Engineer: The target is a Cupin type-2 domain-containing protein from the unclassified Microgenomates group.

Target sequence: MKLIHSKTIPFQTVNHVGSTVQKKVLIDKGIIPSLEKFSLATFKPGESAPSHVHTSMYEVYFVDQGLITFTVSSKKIELQKGDCLIIEPNEEHAAINTTQSPTHLIYLGIANG

Starting minibinder: DEDDEEDIEILKALIRMYVSLEERFNKGDPFIQKILSSVREILKIRVESIGDEEIEKIFEKIMEEAEEEEKQ

Structure prediction before any mutation:
């Protein structure tokens, strides 16, 4: 088993048009059964991740610091530190930091199958 | 040691996430158990690499509780 330390992994911009959100992928697909991705994400004030959907994956978001607003199937959900949001397959979702402080999230993508 | 600080903070955040999932969601839901299992596997890999004594103790408790639940 091989661990790559977090400090050696650079942040990268999420691959969505118009987004400047930074992520750090710590575990990618193929390492842990059913785990598609384990990432850290940082939303600066005003940053957003555009709407998207997955057909066969659950997404789990945990707010480690700050506040974040999700829109899930057109419903607005505000999360704070300690909150966890589970997004089921086929639920369209987007996120935005409407506050003046950075927000830090943990993200897991988990295959439904 | 200073190089480990970020990884230690990540471990602490994962533990906070694990506790939040256990407290706020139905553990009888097979999907919640799948999420908890995935977090435990992530923790296992990272705890073995870092060697923080307090975190190892917390992780051992998490694993013991999970194993007891599997016997039911």
């Amino acid at each position: 088993m091989k661990l790559i330390h977090s400090k050696t992994i650079p942040f990268q911009t999420v691959n969505h048009v118009g987004s400047t959100v930074q992520k750090k992928v710590l575990i990618d697909k193929g390492i842990i059964p059913s785990l598609e991705k384990f990432s850290l994400a940082t939303f600066k004030p005003g940053e957003s991740a555009p709407s998207h959907v997955h057909t066969s994956m659950y997404e789990v978001y945990f707010v480690d610091q700050g506040l974040i607003t999700f829109t899930v199937s057109s419903k607005k959900i505000e999360l704070q530190k300690g909150d966890c949001l589970i997004i089921e397959p086929n639920e369209e979702h987007a996120a935005i930091n409407t506050t003046q402080s950075p927000t830090h999230l943990i993200y897991l993508g988990i295959a439904n199958g | 040691d200073e190089d480990d600080e970020e990884d230690i903070e990540i471990l602490k955040a994962l533990i906070r996430m694990y506790v939040s999932l256990e407290e706020r969601f139905n553990k009888g839901d097979p999907f919640i158990q799948k999420i908890l299992s995935s977090v435990r596997e992530i923790l296992k890999i990272r705890v073995e690499s870092i060697g923080d004594e307090e975190i190892e103790k917390i992780f051992e408790k998490i694993m013991e509780e999970a194993e007891e639940e599997e016997k039911q």

Analyst: All structures here are modeled, and every effect on binding is a prediction, not a measurement.

Engineer: How does Asp7Asn + Ser20Ala + Glu22Phe compare with the starting design, our template?

Analyst: It probably underperforms, by prediction. In the first helix, Asp7 hydrogen-bonds to the target's His5 and Ser6 backbone, while Asn only grazes Ser6. Ala20 lacks the hydroxyl that bonds to the target's Gly82 backbone, and position 22 makes no lasting contact either way. The lost polar contacts may explain the decline.

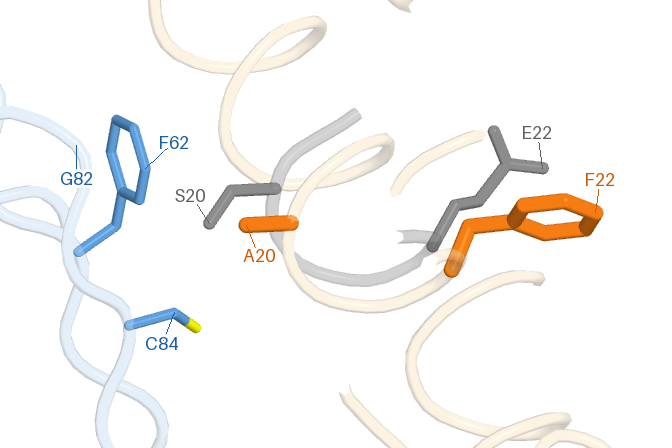
Ser20Ala + Glu22Phe near target Phe62, Gly82 and Cys84, with old side chains gray, new ones orange and target residues blue. Each close-up shows one of several predicted models, with close polar atoms joined by dashes; the description keeps to bonds found in a majority of the models.

Engineer: Does Arg24Asn + Lys34Tyr retain, exceed or fall short of the template's binding?

Analyst: It is predicted to fall far short. Arg24 reaches the target's Asp83 and Gly82 backbone, whereas the short, neutral Asn engages nothing. In the second helix, Tyr34 keeps the lysine's contacts with target Ile110 and Ala111 and adds Ser34, so position 24 is the likelier cause.

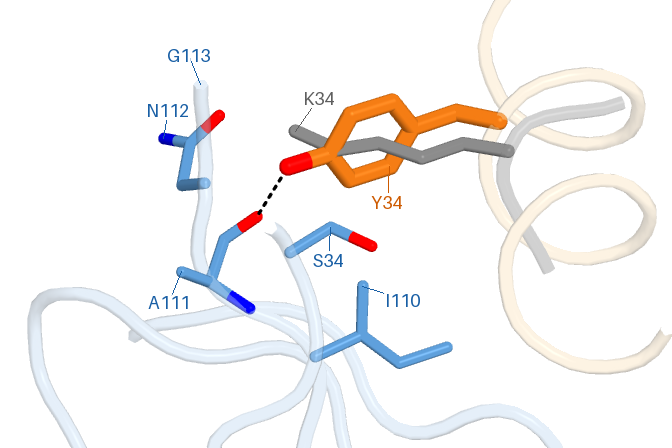
Lys34Tyr beside target Ser34, Ile110 and Ala111.

Engineer: What happens to affinity with Phe25Arg + Val39Arg?

Analyst: Predicted affinity falls sharply, and the binder has no reliable placement. In the template, the loop residue Phe25 rests on target Cys84 and Ile86, and Val39 lies just within reach of target Leu108. Long, charged side chains may suit these nonpolar surroundings poorly.

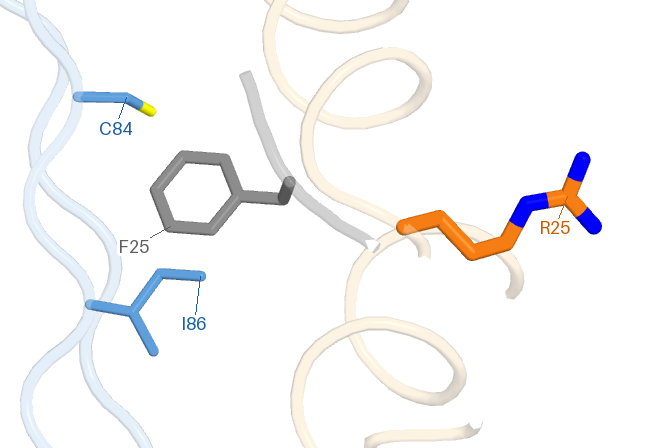
Phe25Arg, overlaid on the earlier design's pose, near target Cys84 and Ile86.

Engineer: Is the binder improved by Ile42Phe + Ile45Ala?

Analyst: It appears not; modeled binding is far worse, with no dependable pose. Ile42 nestles among the target's Ile27, Ile32, Leu35 and Phe38, and Ile45 covers its Met1 and Ile32. A ring could crowd the first site, while alanine could leave the second bare.

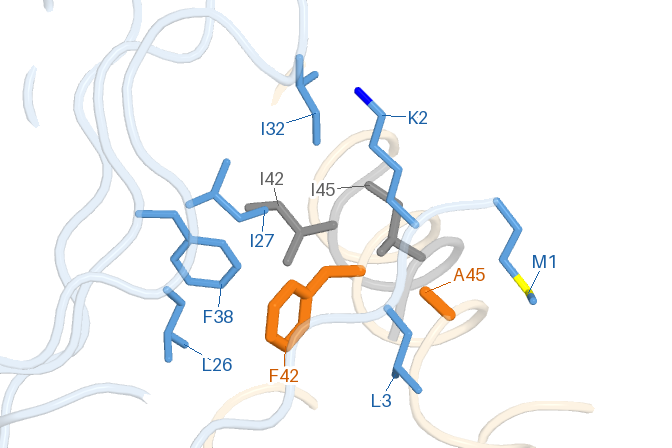
Ile42Phe + Ile45Ala near target Met1, Ile27, Ile32 and Phe38.

Engineer: Does binding rise after Glu6Ala + Arg16Tyr + Ile45Val?

Analyst: No, it is predicted to fall steeply, and the pose becomes uncertain. The changes remove the charges that pair Glu6 with target Lys24 and Arg16 with target Asp64, and shorten the side chain against target Ile32. Their effects cannot be separated.

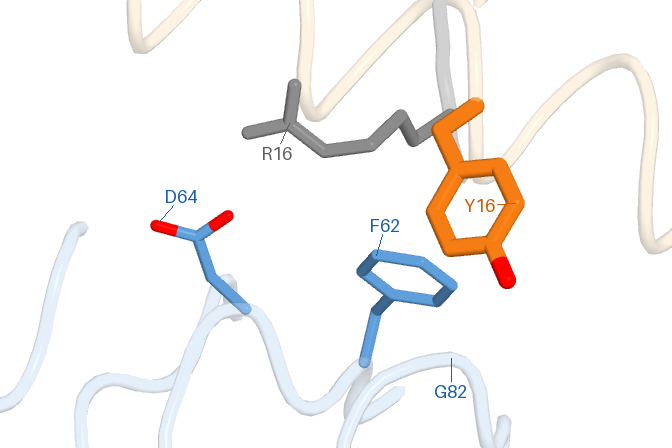
Arg16Tyr near target Phe62, Asp64 and Gly82.

Engineer: Describe the change in affinity from Glu6Tyr + Glu41Ala + Ser49Gln.

Analyst: Predicted affinity rises, and this becomes the template. Tyr6 trades the salt bridge to target Lys24 for a hydrogen bond and lies against target Ser6 and Lys7. Ala41 still touches target Ile32, without placing a charge beside it, and Gln49 keeps the contact with target Leu3. Any of these could contribute.

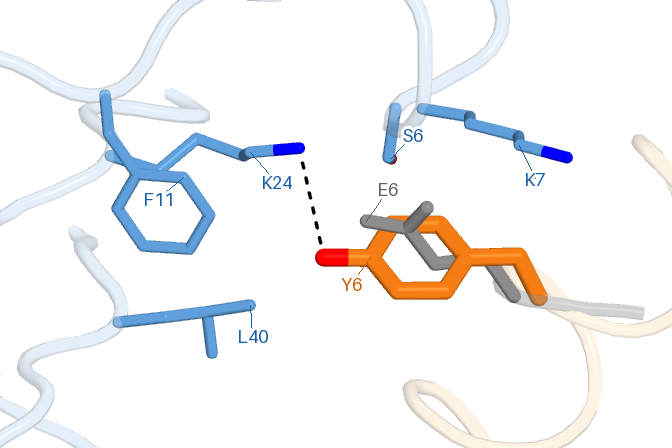
Glu6Tyr among target Ser6, Lys7 and Lys24.

Engineer: How does Tyr6Gln + Ser20Leu + Gln49Ile compare with the new template?

Analyst: It is expected to underperform badly. Gln6 hydrogen-bonds to target Ser6 and Lys24 but loses the ring's packing. Leu20 cannot make serine's bond to the target's Gly82 backbone, while Ile49 still meets target Leu3. The bridge from Arg16 to target Asp64 also disappears, so the damage may be spread along the first helix.

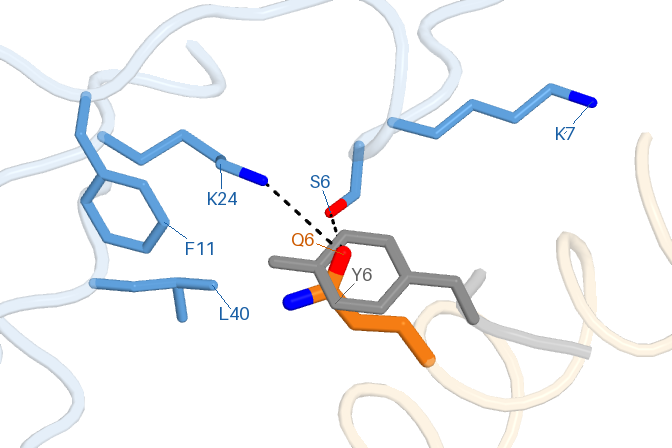
Tyr6Gln among target Ser6, Lys7 and Lys24.

Engineer: Does Asp4Ser + Arg16Glu + Arg46Thr hold, exceed or fall short of the template's binding?

Analyst: It falls short in the prediction. Glu16 still leans on target Phe62, but replaces the salt bridge to Asp64 with a like charge, a plausible cost. Thr46 loses arginine's hydrogen bond to target Ser6, and Ser4 gives up a marginal contact with target His5.

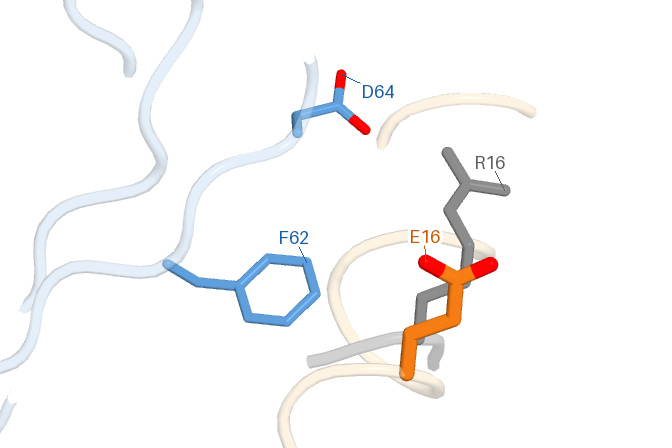
Arg16Glu beside target Phe62 and Asp64.

Engineer: What does Asp3Glu + Tyr6Lys do to affinity?

Analyst: Computed affinity drops sharply. Residue 3 shifts from the target's His5 to its Lys7. Lys6 gives up tyrosine's packing and hydrogen bond and brings a positive charge close to target Lys24, so repulsion is a likely factor.

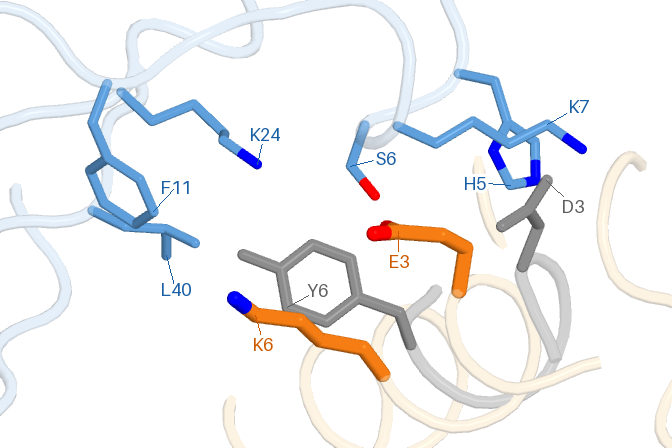
Asp3Glu + Tyr6Lys near target His5, Lys7 and Lys24.

Engineer: Is Asp7Glu + Ala13Arg + Ala41Leu an improvement?

Analyst: It appears not; predicted binding worsens. Glu7 preserves the bonds to target Ser6, Leu41 stays on target Ile32, and Arg13 adds a salt bridge to target Asp64. Leu14 does lose its contact with target Ile106, but the contacts offer no clear explanation.

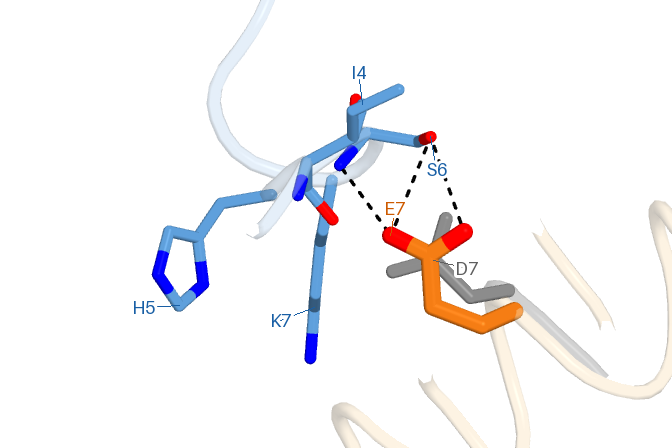
Asp7Glu near target His5, Ser6 and Lys7.

Engineer: Does binding rise with Tyr6Met + Arg16His + Lys34Met?

Analyst: No, modeled binding falls a long way, leaving no trustworthy pose. Met6 lacks tyrosine's hydroxyl for target Lys24, and the shorter, mostly neutral His16 is a poor partner for target Asp64. Met34 replaces a lysine that contacts target Ile110 and Ala111. Several polar anchors may be lost together.

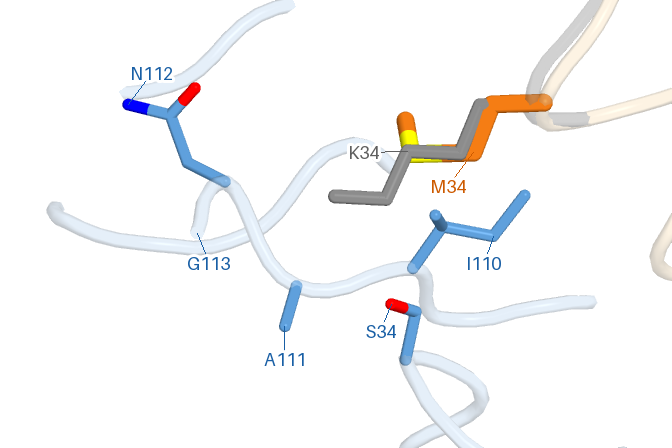
Lys34Met near target Ser34, Ile110 and Ala111.

Engineer: How does affinity respond to Glu2Asp + Tyr6Glu + Phe25Pro?

Analyst: Predicted affinity falls steeply. Glu6 restores the salt bridge to target Lys24 but lacks the ring that meets Lys7. Asp2 loses a faint contact with that same Lys7, Pro25 leaves target Cys84 and Ile86, and Arg24 parts from target Asp83. No single loss can be blamed.

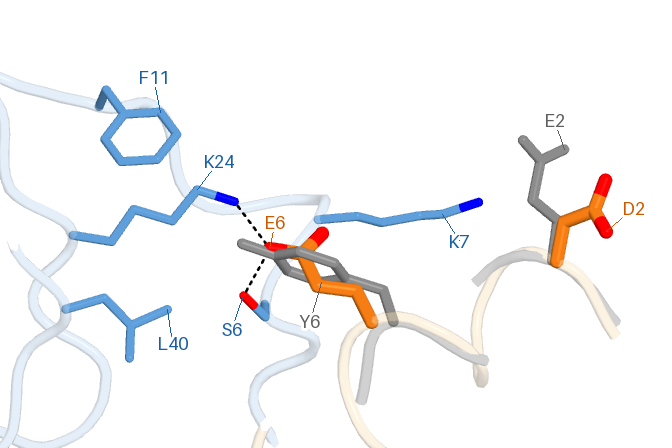
Glu2Asp + Tyr6Glu near target Ser6, Lys7 and Lys24.

Engineer: Evaluate Asp3Glu + Ser38Val + Arg46Phe against the template.

Analyst: It probably outperforms it, by prediction, and becomes the template. Ser38 only skims target Ile110, whereas Val38 fits against both Ile110 and Leu35. Phe46 exchanges a hydrogen bond to target Ser6 for contact with target Phe38, and Glu3 loosens its touch on target His5. Ile45 and Gln49 also engage target Ile4. Fuller hydrophobic coverage by the second helix is a reasonable explanation.

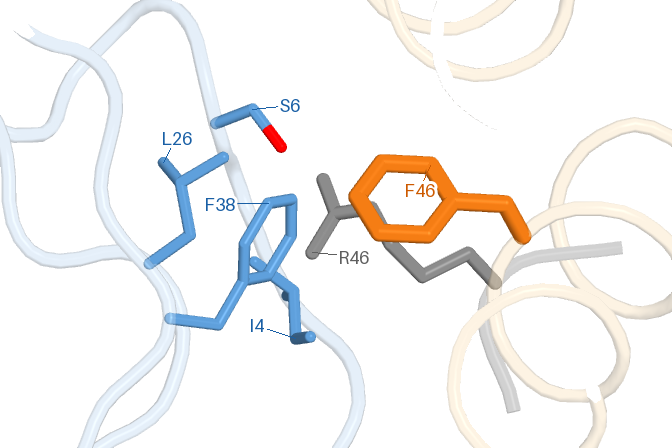
Arg46Phe near target Ile4, Ser6 and Phe38.

Engineer: Does Asp7Glu + Ile10Val + Phe25Gln retain, exceed or fall short of that binding?

Analyst: It is expected to fall far short. Glu7 loses the hydrogen bond to target Ser6, the smaller Val10 scarcely reaches target Leu26 and Leu40, and Gln25 leaves target Cys84 and Ile86. Tyr6 and Arg16 also lose their polar links, suggesting a less snugly seated first helix.

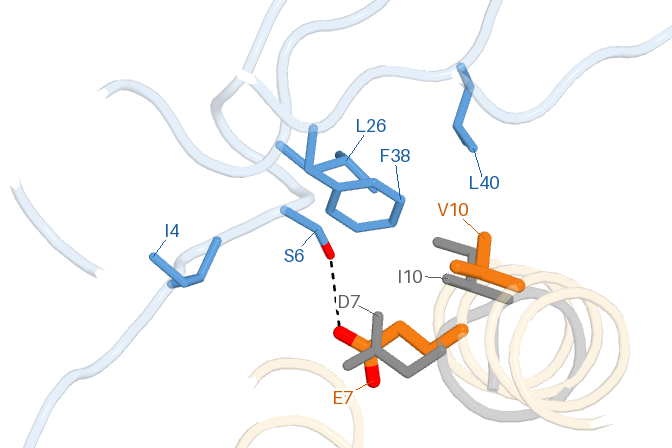
Asp7Glu + Ile10Val near target Ser6, Leu26 and Leu40.

Engineer: What happens to affinity with Ile10Phe + Leu21Met + Arg24His?

Analyst: Predicted affinity plunges. Phe10 keeps target Leu26 and Leu40 and adds Phe38, and Met21 stays on target Cys84. But His24 loses target Asp83 with nothing in return, and Tyr6 loses its bond to target Lys24. Shortening residue 24 may be costly, and the added bulk at position 10 may disturb the fit.

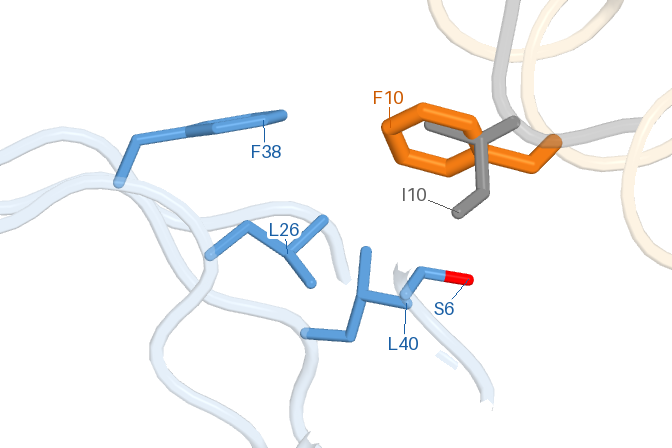
Ile10Phe among target Leu26, Phe38 and Leu40.

Engineer: Is the binder improved by Asp7Asn + Arg40Glu?

Analyst: It appears not; computed binding worsens. Asn7 keeps the hydrogen bond to target Ser6, and position 40 has no stable contact before or after. The contacts don't explain this, though Asp7's charge might matter beside the target's lysine-bearing N-terminal stretch.

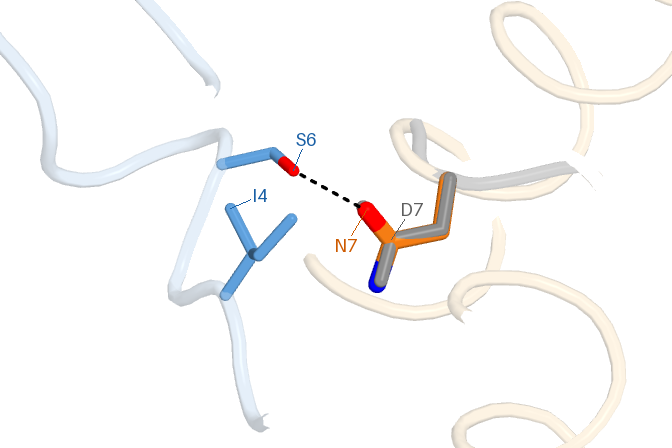
Asp7Asn beside target Ile4 and Ser6.

Engineer: Does binding rise after Val19Arg + Phe31Ile?

Analyst: Yes, it is predicted to rise, and both changes enter the template. Ile31 touches target Tyr58 as the phenylalanine does, and neither residue at position 19 holds onto the target. Ile35 even loses contact with target Ile110, so the contacts leave the gain unexplained.

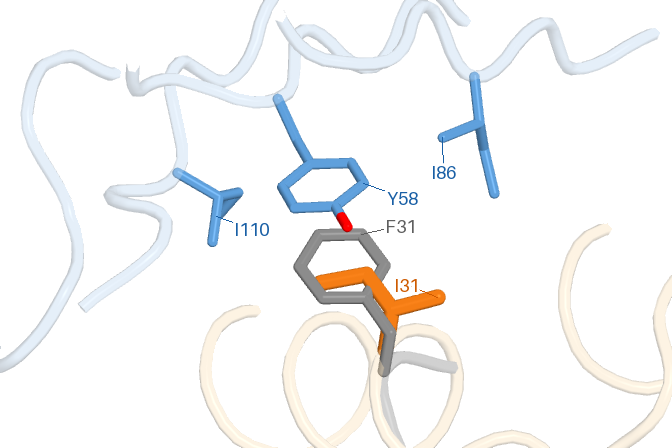
Phe31Ile near target Tyr58, Ile86 and Ile110.

Engineer: Describe the effect on affinity of Met17Phe + Glu60Asn.

Analyst: Predicted affinity holds about steady, so the template stays. Phe17 covers the same target strand residues as methionine, Val60, Phe62, Ile106 and Leu108, and adds Cys84. Binder position 60, in the third helix, makes no sustained contact. The patch seems to accept either large nonpolar side chain.

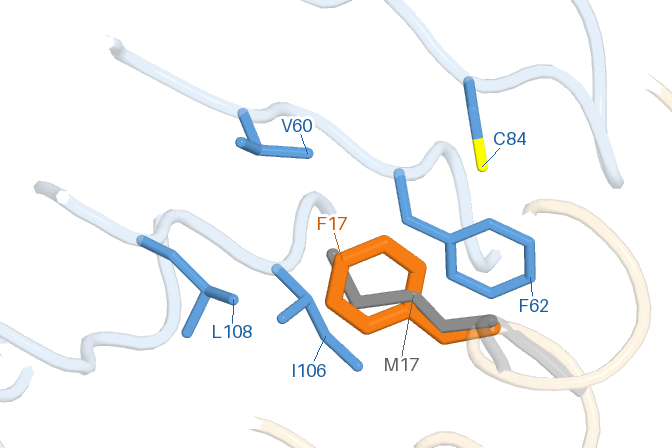
Met17Phe against target Val60, Phe62, Cys84, Ile106 and Leu108.

Engineer: How does Phe25Pro + Ile32Val + Glu60Asn compare with the template?

Analyst: It probably matches it in predicted binding and is not carried forward. Pro25 gives up target Cys84 and Ile86, but Arg24 moves from target Asp83 to the Cys84 backbone and Ile86, perhaps compensating. Binder residue 32 still just brushes target Ile86, and Asn60 stays clear. Losing Phe25 is therefore not always costly.

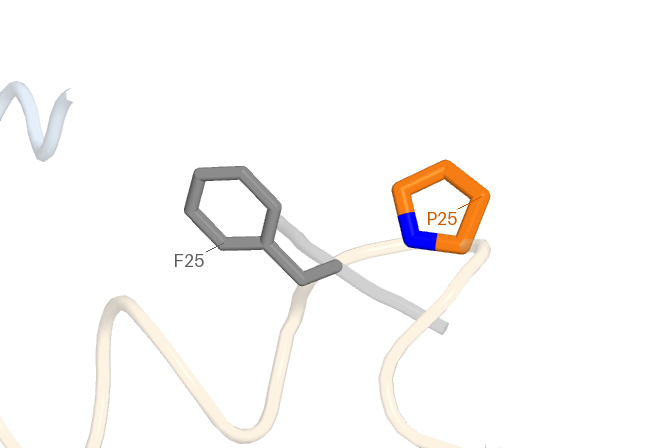
Phe25Pro, with the old binder overlaid on the new pose and no target residue close enough to draw.

Engineer: Which design is best overall?

Analyst: The template from round 17, which carries Asp3Glu + Glu6Tyr + Val19Arg + Phe31Ile + Ser38Val + Glu41Ala + Arg46Phe + Ser49Gln. It is predicted to bind far better than the start, with a confidently modeled interface.

Final sequence: DEEDEYDIEILKALIRMYRSLEERFNKGDPIIQKILSVVRAILKIFVEQIGDEEIEKIFEKIMEEAEEEEKQ

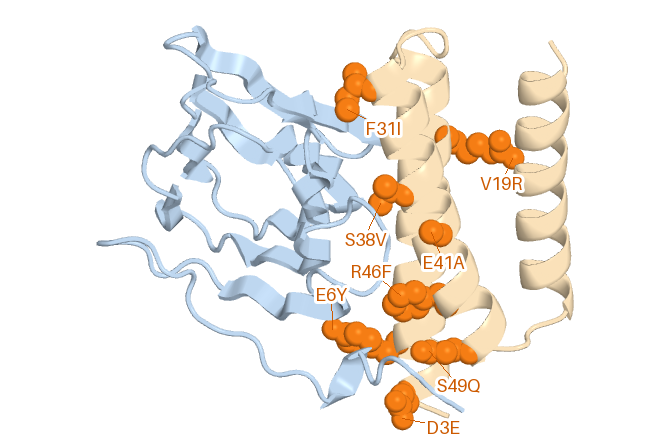
The final complex, with the target pale blue, the binder pale orange and side chains that differ from the start as orange spheres.

Engineer: What does this target want from a binder?

Analyst: The predictions favor two helices laying nonpolar side chains across its strands and neighboring loops. On the first, Ile10, Leu14, Met17 and Leu21 cover the target surface from Leu26 and Phe38 to Phe62 and Cys84, with phenylalanine also tolerated at position 17. On the second, Ile31 and Ile35 meet target Tyr58, Val60 and Ile86, while Val38, Ala41, Ile42, Ile45 and Phe46 cover target Leu35, Ile32, Ile27, Phe38 and Ile4.

Around that core, they favor matched polar groups: acidic residues, including Asp7, near the target's Lys2 and Lys7; Tyr6 for its Lys24; Arg16 for its Asp64; and a long Arg24 near its Asp83. Ser20, Lys34 and Gln49 hydrogen-bond to the target's backbone.

They disfavor like charges facing target Lys24 or Asp64, arginines beside the nonpolar patch, shorter residues at position 24, and resizing Ile10 or Ile42. Since every round combines changes, these preferences are inferences, and an added contact alone does not ensure better predicted binding.